Substitutions in an antibody Fv directed at a Ner DNA-binding protein

The surface covered by this antibody Fv is a patch of helices and adjoining loops, rich in charged and polar side chains, on a Ner winged helix-turn-helix DNA-binding domain-containing protein from Neisseriaceae. All structures and binding outcomes described here are computed predictions, not measurements.

Target sequence: MHPEMIKAALRMAGYTLADVAREHQVGESSVRLALRRPSVSGERAIACVMKKPLHELWPDRWTTDGKRIRPRWAHLYKE

Starting Fv: VH: QVQLVQSGAEVKKPGASVKVSCKASGYTFTNYNMHWVRQAPGQGLEWMGYIYPKDGITKYNEKFRGKATMTSDTSASTAYMELSSLRSDDTAVYYCARLEPGKTGLAYWGQGTTVTVSS VL: DIVMTQSPSTLSASVGDRVTITCKASQDIFEFLAWYQQKPGKAPKLLISDDNSLQSGVPSRFSGSGSGTEFTLTISSLQPDDFATYFCQQFVGGRFTFGQGTKLEIK

Folding the sequences together gives this model.
Amino acid sequence: MHPEMIKAALRMAGYTLADVAREHQVGESSVRLALRRPSVSGERAIACVMKKPLHELWPDRWTTDGKRIRPRWAHLYKE
Amino acid sequence: QVQLVQSGAEVKKPGASVKVSCKASGYTFTNYNMHWVRQAPGQGLEWMGYIYPKDGITKYNEKFRGKATMTSDTSASTAYMELSSLRSDDTAVYYCARLEPGKTGLAYWGQGTTVTVSS
Amino acid sequence: DIVMTQSPSTLSASVGDRVTITCKASQDIFEFLAWYQQKPGKAPKLLISDDNSLQSGVPSRFSGSGSGTEFTLTISSLQPDDFATYFCQQFVGGRFTFGQGTKLEIK
């Protein structure tokens, strides 16, 4: 899902990125990073708030059965 | 190591109030939500809400809005939960608990505070 | 709210038995489920969180499976320390709900 669509859906649900971070006790930077680049903790927090499976939001990062797909560039990012 | 130590058992009459404390140690108190969970005798667990001590933001289970008030004292690393207008069905064990960051589960729990409301 | 329903309510078993406890969610919670053990007079202890991952220090005889709306906790070979009450819990949409519990008793 496109990052701007995710942000719009969160706003419609009444959540800022800071609210997501607080509620799930993850770094706000991790939540923001998840919109563009791999961040497991940020991805889980957003998916929980949006009530959507991880693979629907990030089909290139998660399999349909919820397993993590490690992209070849994941070593360049911190979680 | 993370520890959550709660205040002692309370016996109250209907109509009174009670304030349960939860003192945190082993982590930066202001960086984490403190959750409150109750367990009535012989029953399951029921989430009441949380407070974020850094800025005092609270989120309540709507069932407890107006009944429970969650506050904190950051200088004492202590969270509080106050119940007002006590009734006999408020008799329960009340726990404070903290999430494991980025996870679904509450990894750290206080020992529980028994509140008994009897006429 | 998402209702979590456990079965059975009470389970009698012997040391060495394999037991399975089921938790059903009233709507899709994907993989976002936790399991707890609680002994009388004690706070719940987290066993499993999210993608069926065991918490540190939890014996490997405990395992979780399932996703979506139906989840199971399995104890492969019961030990005396395992007789307790077990709860499932979800946190989708920013609200916690718990199953009503399953009491595991010695036969």
């Amino acid at each position: 899902m496109h990052p701007e669509m995710i942000k719009a859906a969160l706003r419609m649900a009444g959540y800022t990125l800071a609210d997501v971070a607080r509620e799930h006790q993850v770094g706000e930077s991790s939540v923001r990073l998840a919109l563009r680049r791999p961040s497991v903790s940020g991805e889980r927090a957003i998916a929980c708030v949006m009530k959507k499976p991880l693979h629907e939001l990030w089909p290139d990062r998660w399999t349909t059965d919820g397993k993590r797909i490690r992209p070849r560039w994941a070593h360049l990012y911190k979680e | 190591q993370v520890q959550l130590v709660q205040s002692g058992a309370e016996v109250k009459k209907p109509g009174a109030s009670v304030k349960v404390s939860c003192k945190a140690s082993g982590y930066t108190f202001t960086n984490y939500n403190m959750h409150w969970v109750r367990q009535a005798p012989g029953q399951g667990l029921e989430w009441m809400g949380y407070i974020y001590p850094k800025d005092g933001i609270t989120k309540y289970n709507e069932k407890f809005r107006g009944k429970a008030t969650m506050t904190s004292d950051t200088s004492a690393s202590t969270a509080y939960m106050e119940l007002s207008s006590l009734r006999s069905d408020d008799t329960a064990v009340y726990y404070c608990a903290r999430l494991e960051p980025g996870k679904t589960g509450l990894a750290y729990w206080g020992q529980g505070t028994t509140v008994t409301v009897s006429s | 709210d998402i209702v979590m329903t456990q079965s059975p309510s009470t389970l009698s078993a012997s040391v060495g038995d394999r037991v399975t406890i089921t938790c059903k969610a009233s709507q899709d919670i994907f993989e976002f489920l936790a399991w707890y053990q609680q002994k009388p007079g004690k706070a719940p202890k987290l066993l499993i969180s999210d993608d069926n991952s065991l918490q540190s220090g939890v014996p490997s005889r405990f395992s979780g499976s399932g996703s979506g709306t139906e989840f199971t906790l399995t104890i492969s070979s019961l030990q005396p320390d395992d007789f307790a009450t077990y709860f499932c819990q979800q946190f989708v949409g920013g609200r916690f709900t718990f199953g009503q519990g399953t009491k595991l008793e010695i036969k």

Residues are numbered sequentially along each chain, not by an antibody convention. Each candidate is built on the best design so far, called the baseline, and compared with it.

The first candidate combines heavy-chain Tyr32His, Tyr52Glu and Lys59Trp with light-chain Phe32Ala. Heavy-chain Tyr32 rests on target Gln25 and Tyr52 on target Arg22, while Lys59 hydrogen-bonds to target Tyr15 and forms a salt bridge with Glu23. Light-chain Phe32 lies against target Arg44, Ala47, Cys48 and Leu54. Set against the baseline, this variant is predicted to be a far weaker binder. No reliable bound arrangement emerges. Losing a charge pair and aromatic packing together is a plausible cause, but the individual effects cannot be separated.

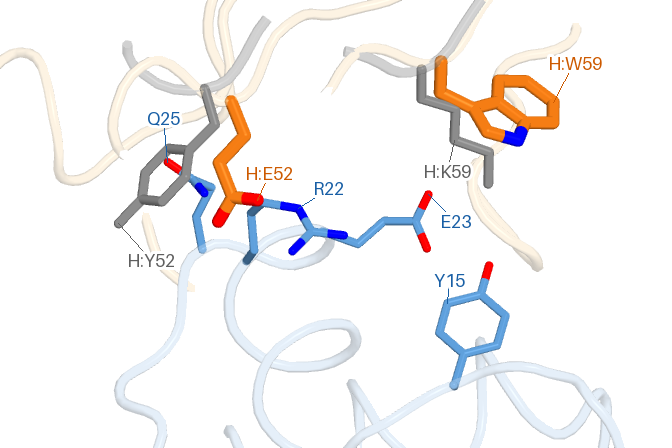
Heavy-chain Lys59Trp and Tyr52Glu are overlaid on the baseline pose, with old side chains gray, new ones orange, and target Tyr15, Arg22, Glu23 and Gln25 blue. Dashes in these pictures mark polar contacts in a single prediction; the discussion ignores those that don't recur across predictions.

Heavy-chain Asn33His replaces a residue that hydrogen-bonds to the backbone of target Arg22, packs against target Gln25 and bonds to that glutamine through its own backbone. Judged against the baseline, it confers greatly diminished predicted binding. The complex cannot be placed with confidence, and the imidazole ring may be too bulky so near the target backbone.

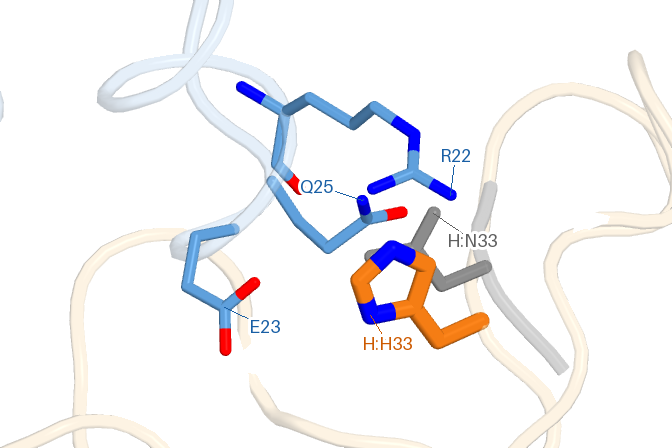
Heavy-chain Asn33His is shown with target Arg22, Glu23 and Gln25.

Heavy-chain Asn33Leu puts a nonpolar side chain at the same contact with target Arg22 and Gln25. Engineered into the baseline, it is expected to loosen binding, though less severely than histidine. The pose is again uncertain. Leucine cannot make the side-chain hydrogen bond, but its bulk or shape could equally be responsible.

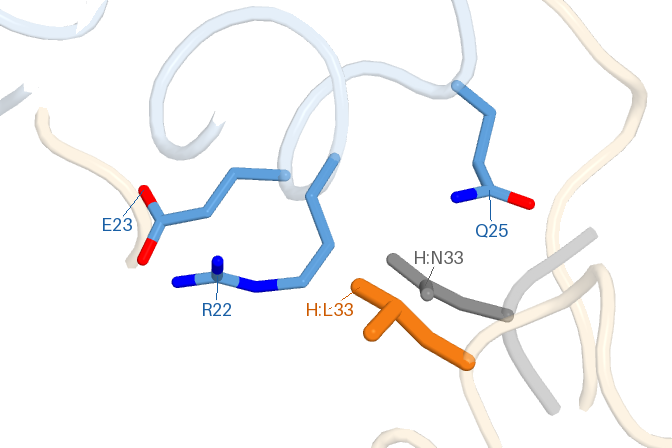
Heavy-chain Asn33Leu appears beside target Arg22, Glu23 and Gln25.

Heavy-chain Lys59Tyr and Gly102Gln alter the lysine that engages target Tyr15 and Glu23 and the glycine whose backbone bonds to that of target His24. The variant is modelled as a much weaker binder than the baseline, with no dependable pose. Tyrosine cannot keep the salt bridge, and glutamine may obstruct a close backbone approach, so either could account for the loss.

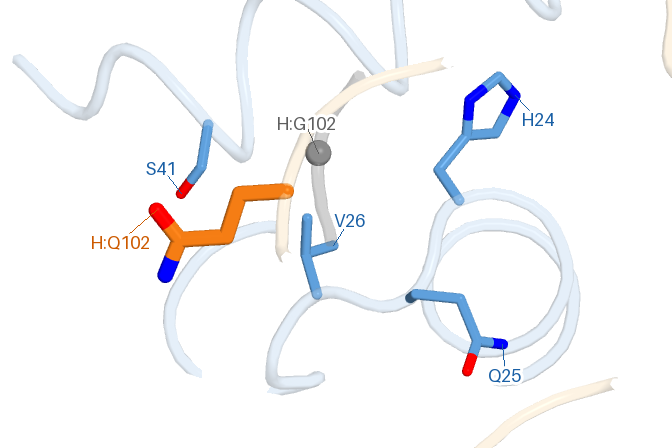
Heavy-chain Gly102Gln is drawn with target His24, Gln25, Val26 and Ser41.

Light-chain Gly93Glu adds an acidic side chain to a CDR-L3 residue that shares a backbone hydrogen bond with target Cys48. Relative to the baseline, it confers sharply diminished computed binding. Its contacts cannot be assigned reliably. Glycine takes little room and permits unusual backbone angles, and the loop probably needs one of these properties to meet the target helix.

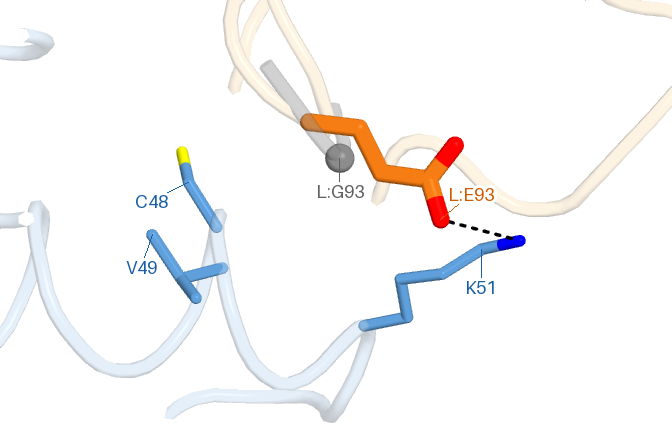
Light-chain Gly93Glu is shown near target Cys48, Val49 and Lys51.

Light-chain Glu31Lys reverses the charge of a residue that only grazes target Arg44 and Leu54. Introduced into the baseline, it roughly preserves predicted binding and is not retained. The lysine brushes target Trp62 and Gly66, and light-chain Val92 gains packing against target Cys48. With neither side chain closely engaged, the sign of the charge here seems to matter little.

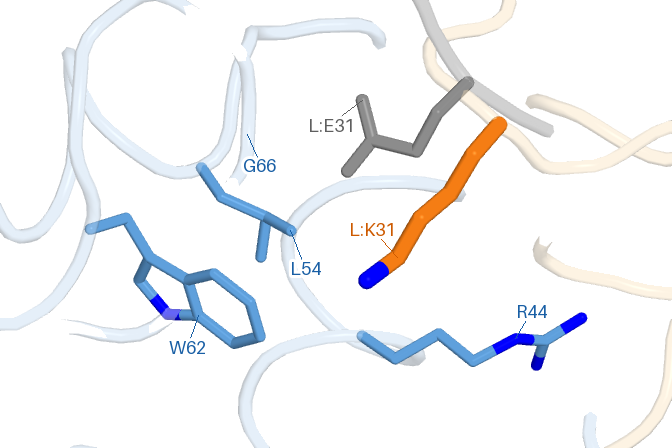
Light-chain Glu31Lys appears with target Arg44, Leu54, Trp62 and Gly66.

Heavy-chain Pro101Trp enlarges a CDR-H3 residue that rests on target Gln25. Set against the baseline, the variant is predicted to be an about equivalent binder and is not carried forward. Tryptophan reaches target Val26 as well as Gln25, while the backbone bond of heavy-chain Gly102 moves from target His24 to Gln25. The loop appears to accommodate the ring without net benefit.

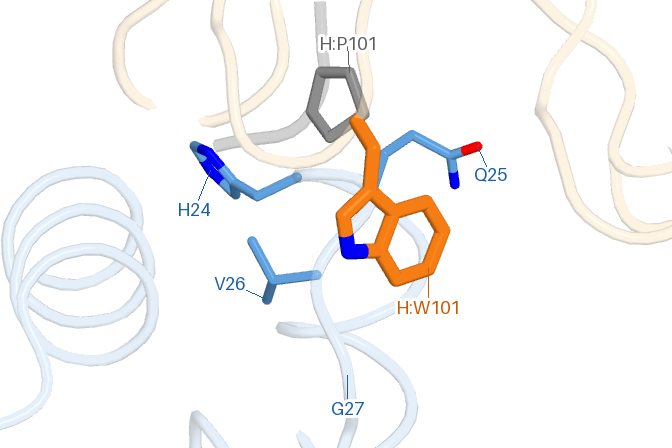
Heavy-chain Pro101Trp is drawn beside target His24, Gln25, Val26 and Gly27.

The next candidate joins heavy-chain Lys103Gly to light-chain Ile29Val, Glu31Tyr and Gly93Ile. The lysine and isoleucine have no persistent target contact, the glutamate skims target Arg44 and Leu54, and the glycine bonds to the backbone of target Cys48. Judged against the baseline, the set confers far poorer modelled binding. No trustworthy pose results. Replacing light-chain Gly93 is a likely cause, given the glutamate result there, and the other substitutions cannot be judged from this combination.

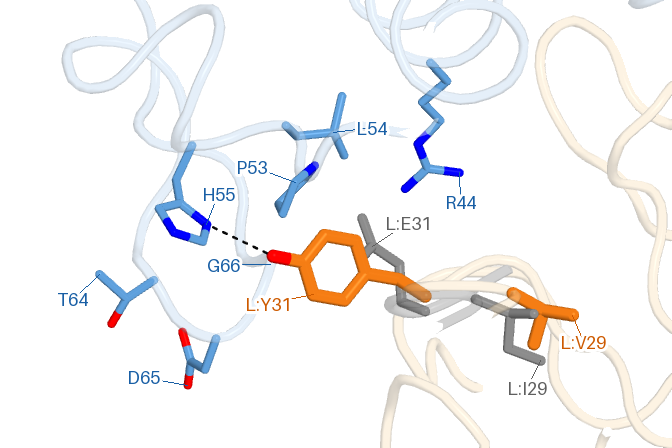
Light-chain Glu31Tyr and Ile29Val are shown with target residues including Arg44, Pro53, Leu54 and Gly66.

Light-chain Phe32Trp enlarges the ring lying against target Arg44, Ala47, Cys48 and Leu54. Engineered into the baseline, it tightens predicted binding, and this candidate becomes the baseline. Tryptophan contacts target Arg44, Cys48 and Leu54. Elsewhere, heavy-chain Asn33 gains a side-chain hydrogen bond to target Gln25, light-chain Asp50 a salt bridge with target Arg44, and light-chain Gly93 a backbone bond to target Tyr15. The broader indole may fit the helical surface better and help seat the surrounding loops.

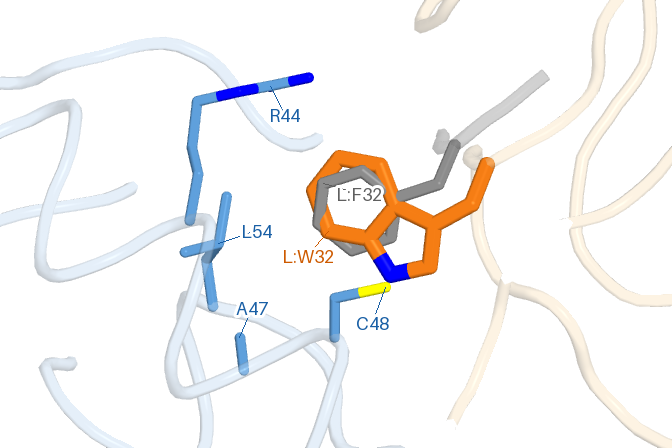
Light-chain Phe32Trp appears with target Arg44, Ala47, Cys48 and Leu54.

Heavy-chain Asn31Gly, Asn33Gln and Leu99Phe are combined with light-chain Gly93Phe. Heavy-chain Asn31 and Leu99 lightly touch target Gln25 and Glu23, respectively, and Asn33 bonds to target Arg22 and Gln25. The light-chain Gly93 backbone bonds to target Tyr15 and Cys48. This variant is computed to be a much weaker binder than the baseline. Its placement is unresolved, but crowding at heavy-chain position 33 or light-chain position 93 would agree with the earlier single substitutions.

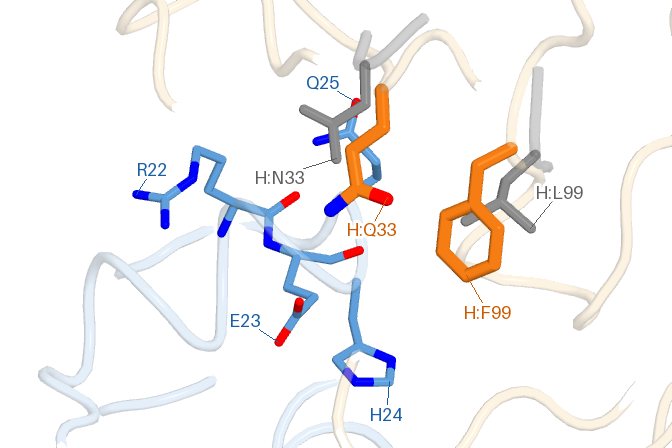
Heavy-chain Asn33Gln and Leu99Phe are overlaid on the baseline pose near target Arg22, Glu23, His24 and Gln25.

Heavy-chain Tyr50Lys and light-chain Phe30Tyr change a tyrosine in marginal contact with target Arg22 and Glu23 and a phenylalanine lying along target Lys51, Lys52 and Pro53. Against the baseline, the pair confers greatly diminished predicted binding, without a well-defined pose. Lysine might be repelled by target Arg22 or leave a gap in the Fv, or the added hydroxyl might fit poorly. The result does not distinguish these possibilities.

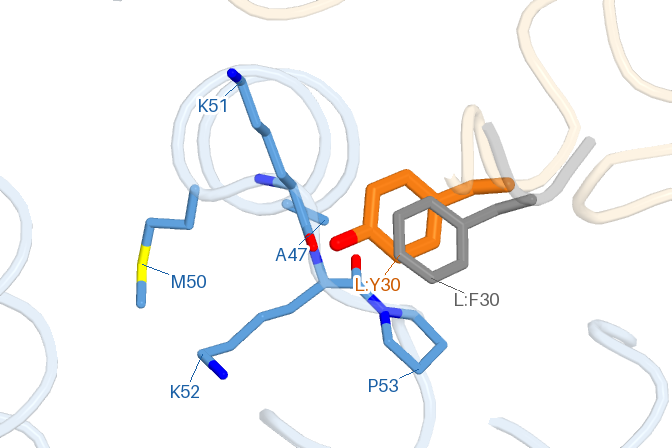
Light-chain Phe30Tyr is overlaid on the baseline pose with target Ala47, Met50, Lys51, Lys52 and Pro53.

Light-chain Glu31Tyr is now made alone, replacing a glutamate that just reaches target Leu54. Built into the baseline, it is expected to tighten binding and is carried forward. Tyrosine packs against target Pro53, Leu54 and Gly66 and hydrogen-bonds to the Leu54 backbone. Heavy-chain Tyr32 gains packing on target Gln25, heavy-chain Tyr50 bonds to target Glu23, and light-chain Trp32 trades target Arg44 for Ala47, although the hydrogen bonds gained with that tryptophan lapse. The ring probably engages a surface that glutamate and lysine only skim. Any such benefit was hidden in the earlier combination containing light-chain Gly93Ile.

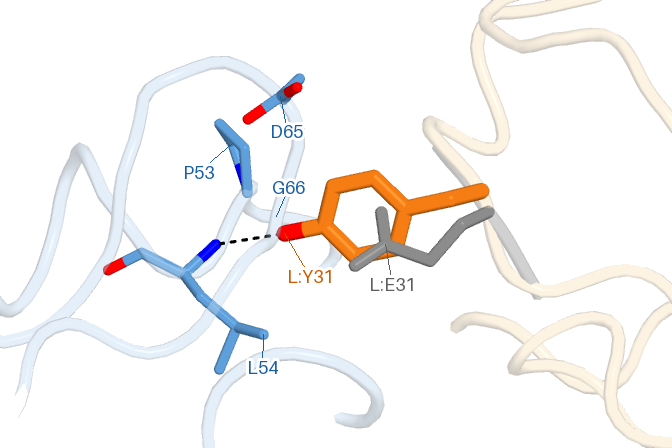
Light-chain Glu31Tyr is drawn with target Pro53, Leu54, Asp65 and Gly66.

Heavy-chain Tyr52Asp and Ile57Phe both replace CDR-H2 residues that lie against target Arg22. Set against the baseline, the variant is predicted to be a stronger binder, and both substitutions are kept. Each new residue packs against the arginine, and heavy-chain Asp52 and Asp55 form salt bridges with it, while heavy-chain Gly102 loses its backbone bond to target His24. Arginine pairs well with carboxylates and with aromatic faces, so either substitution could supply the gain.

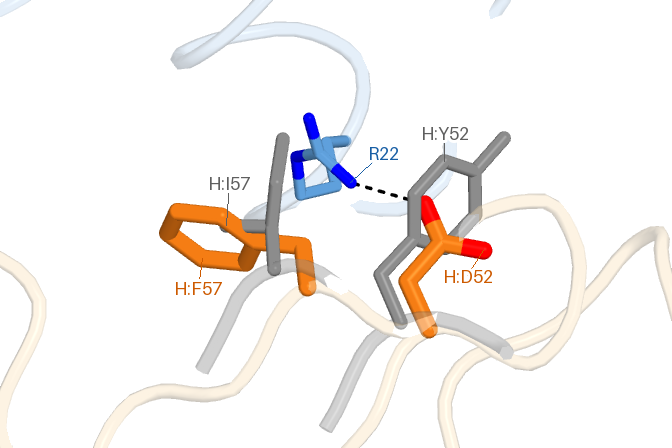
Heavy-chain Tyr52Asp and Ile57Phe are shown with target Arg22.

Heavy-chain Asn31Ser shortens a side chain in glancing contact with target Gln25. Judged against the baseline, it confers essentially no change in modelled binding and is not adopted. Serine makes similarly faint contact, which suggests a peripheral position.

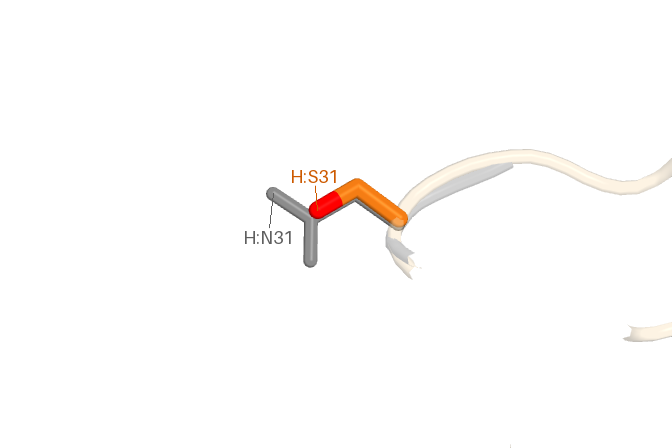
Heavy-chain Asn31Ser is shown with no target residue near enough to draw.

Another candidate combines heavy-chain Asn31Ser, Asn33Val and Asp52Tyr with light-chain Phe96Leu. Heavy-chain Asn31 grazes target Gln25, Asn33 bonds to target Arg22 and Gln25, and Asp52 forms a salt bridge with target Arg22. Light-chain Phe96 has no lasting target contact. Engineered into the baseline, these substitutions tighten predicted binding, and all are carried forward. Valine packs against target Arg22 and keeps the backbone bond to Gln25, the restored tyrosine also lies against Arg22, and neither serine nor leucine makes steady contact. Heavy-chain Gly102 bonds to the backbones of target His24 and Gln25, and light-chain Asp51 pairs with target Arg44. The salt bridges to Arg22 disappear, as does packing of light-chain Tyr31 on target Asp65 and of Trp32 on target Leu54.

Packing around target Arg22 thus appears able to replace charge pairing. Compact valine may fit where histidine and leucine do not, although the background differs and no candidate isolates its contribution.

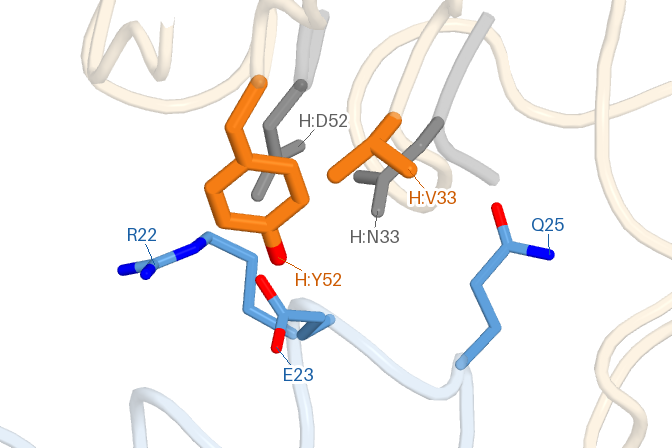
Heavy-chain Asn33Val and Asp52Tyr appear beside target Arg22, Glu23 and Gln25.

Heavy-chain Val33Asn is next combined with light-chain Ile29Val, Trp32Phe and Gly93Ile. The baseline valine contacts target Arg22 and Gln25, the isoleucine has no steady contact, the tryptophan covers target Ala47 and Cys48, and the glycine bonds to the Cys48 backbone. The variant is computed to be a far weaker binder than the baseline. Asparagine recovers its hydrogen bonds, and phenylalanine meets target Arg44 and Cys48. Light-chain Ile93 packs against target Tyr15 and Lys51 but lacks the backbone bond. Also lost are the bonds from heavy-chain Lys59 to target Tyr15 and from light-chain Tyr31 to target Leu54, along with packing of light-chain Phe91 on target Glu23. Bulk at position 93 may displace these contacts, though removing the tryptophan probably also contributes.

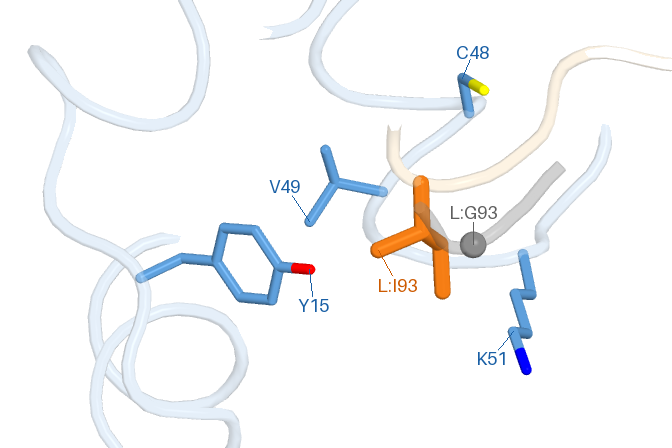
Light-chain Gly93Ile is drawn with target Tyr15, Cys48, Val49 and Lys51.

Heavy-chain Phe57Ile and light-chain Trp32Phe restore starting residues in place of the rings on target Arg22 and on target Ala47 and Cys48, respectively. Judged against the baseline, they confer greatly diminished predicted binding. Isoleucine still touches target Arg22, phenylalanine meets target Arg44 and Cys48, heavy-chain Pro101 gains target Gln25, and light-chain Phe91 gains target His24. These contacts do not explain so large a loss. Reduced aromatic surface is a possible cause, but only the tryptophan has support from a single substitution.

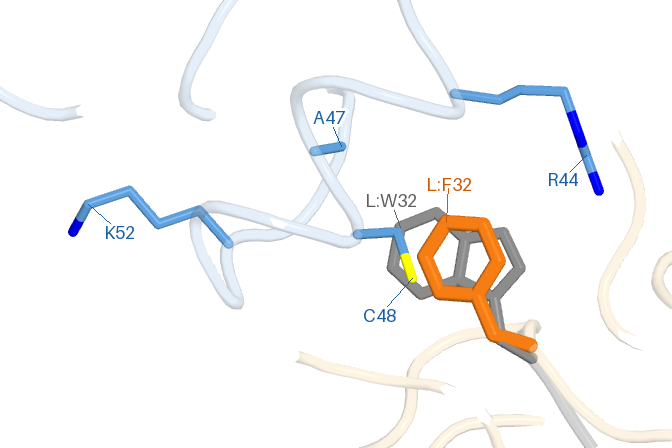
Light-chain Trp32Phe is shown with target Arg44, Ala47, Cys48 and Lys52.

Heavy-chain Tyr32Thr and Val33Gln are paired with light-chain Phe30Asp and Phe91Asn. The tyrosine rests on target Gln25 and the valine contacts target Arg22 and Gln25, while light-chain Phe30 covers target Lys51 to Pro53 and Phe91 meets target Glu23. Introduced into the baseline, the set is expected to loosen binding severely. No credible pose is obtained. Replacing so much packing surface with polar groups probably costs more than any new polar interaction returns.

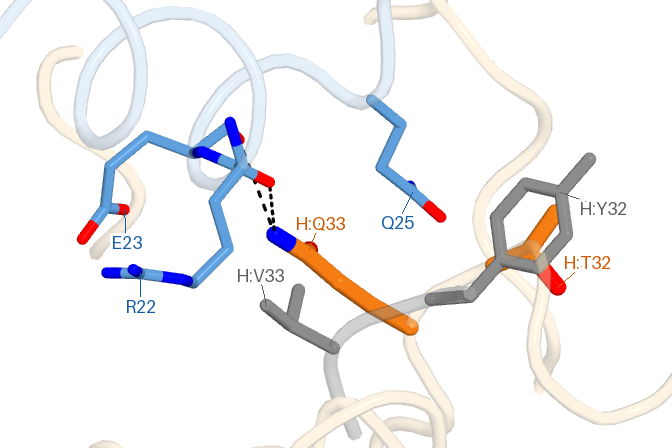
Heavy-chain Val33Gln and Tyr32Thr appear with target Arg22, Glu23 and Gln25.

The best design overall differs from the start by heavy-chain Asn31Ser, Asn33Val and Ile57Phe and light-chain Glu31Tyr, Phe32Trp and Phe96Leu. It is predicted to bind far better than the starting Fv, through a confidently modelled interface.

Final Fv: VH: QVQLVQSGAEVKKPGASVKVSCKASGYTFTSYVMHWVRQAPGQGLEWMGYIYPKDGFTKYNEKFRGKATMTSDTSASTAYMELSSLRSDDTAVYYCARLEPGKTGLAYWGQGTTVTVSS VL: DIVMTQSPSTLSASVGDRVTITCKASQDIFYWLAWYQQKPGKAPKLLISDDNSLQSGVPSRFSGSGSGTEFTLTISSLQPDDFATYFCQQFVGGRLTFGQGTKLEIK

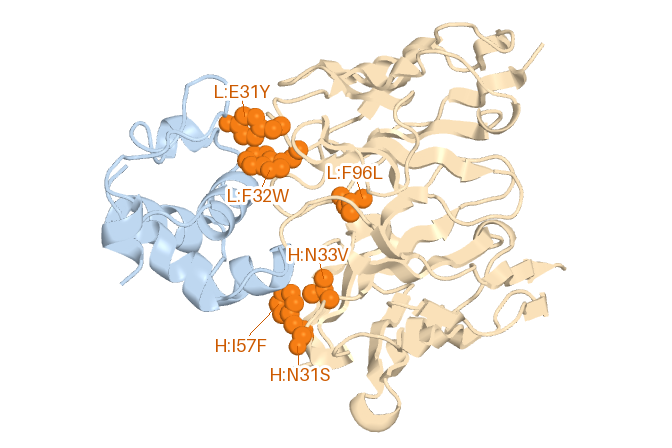
The whole complex shows the target in pale blue and the Fv in pale orange, with side chains that differ from the start as orange spheres.

The predictions favor aromatic packing against this target, combined with close backbone contacts. The clearest preferences are light-chain Trp32 over target Ala47 and Cys48, and light-chain Tyr31 against target Pro53, Leu54 and Gly66, where it also supplies a hydrogen bond. Around target Arg22, they favor compact heavy-chain Val33 with aromatic Tyr52 and Phe57, although that evidence comes from combinations and Asp52 is also accommodated. The best model retains heavy-chain Lys59 and Tyr50 as polar partners of target Glu23, light-chain Asp51 opposite target Arg44, and the rings of heavy-chain Tyr32 and light-chain Phe30 and Phe91, none of which is tested alone.

The predictions also favor keeping glycine where the backbones meet, most clearly at light-chain position 93 and possibly at heavy-chain position 102. They argue against side chains larger than asparagine or valine at heavy-chain position 33, and against exchanging several packing residues for small or polar ones at once.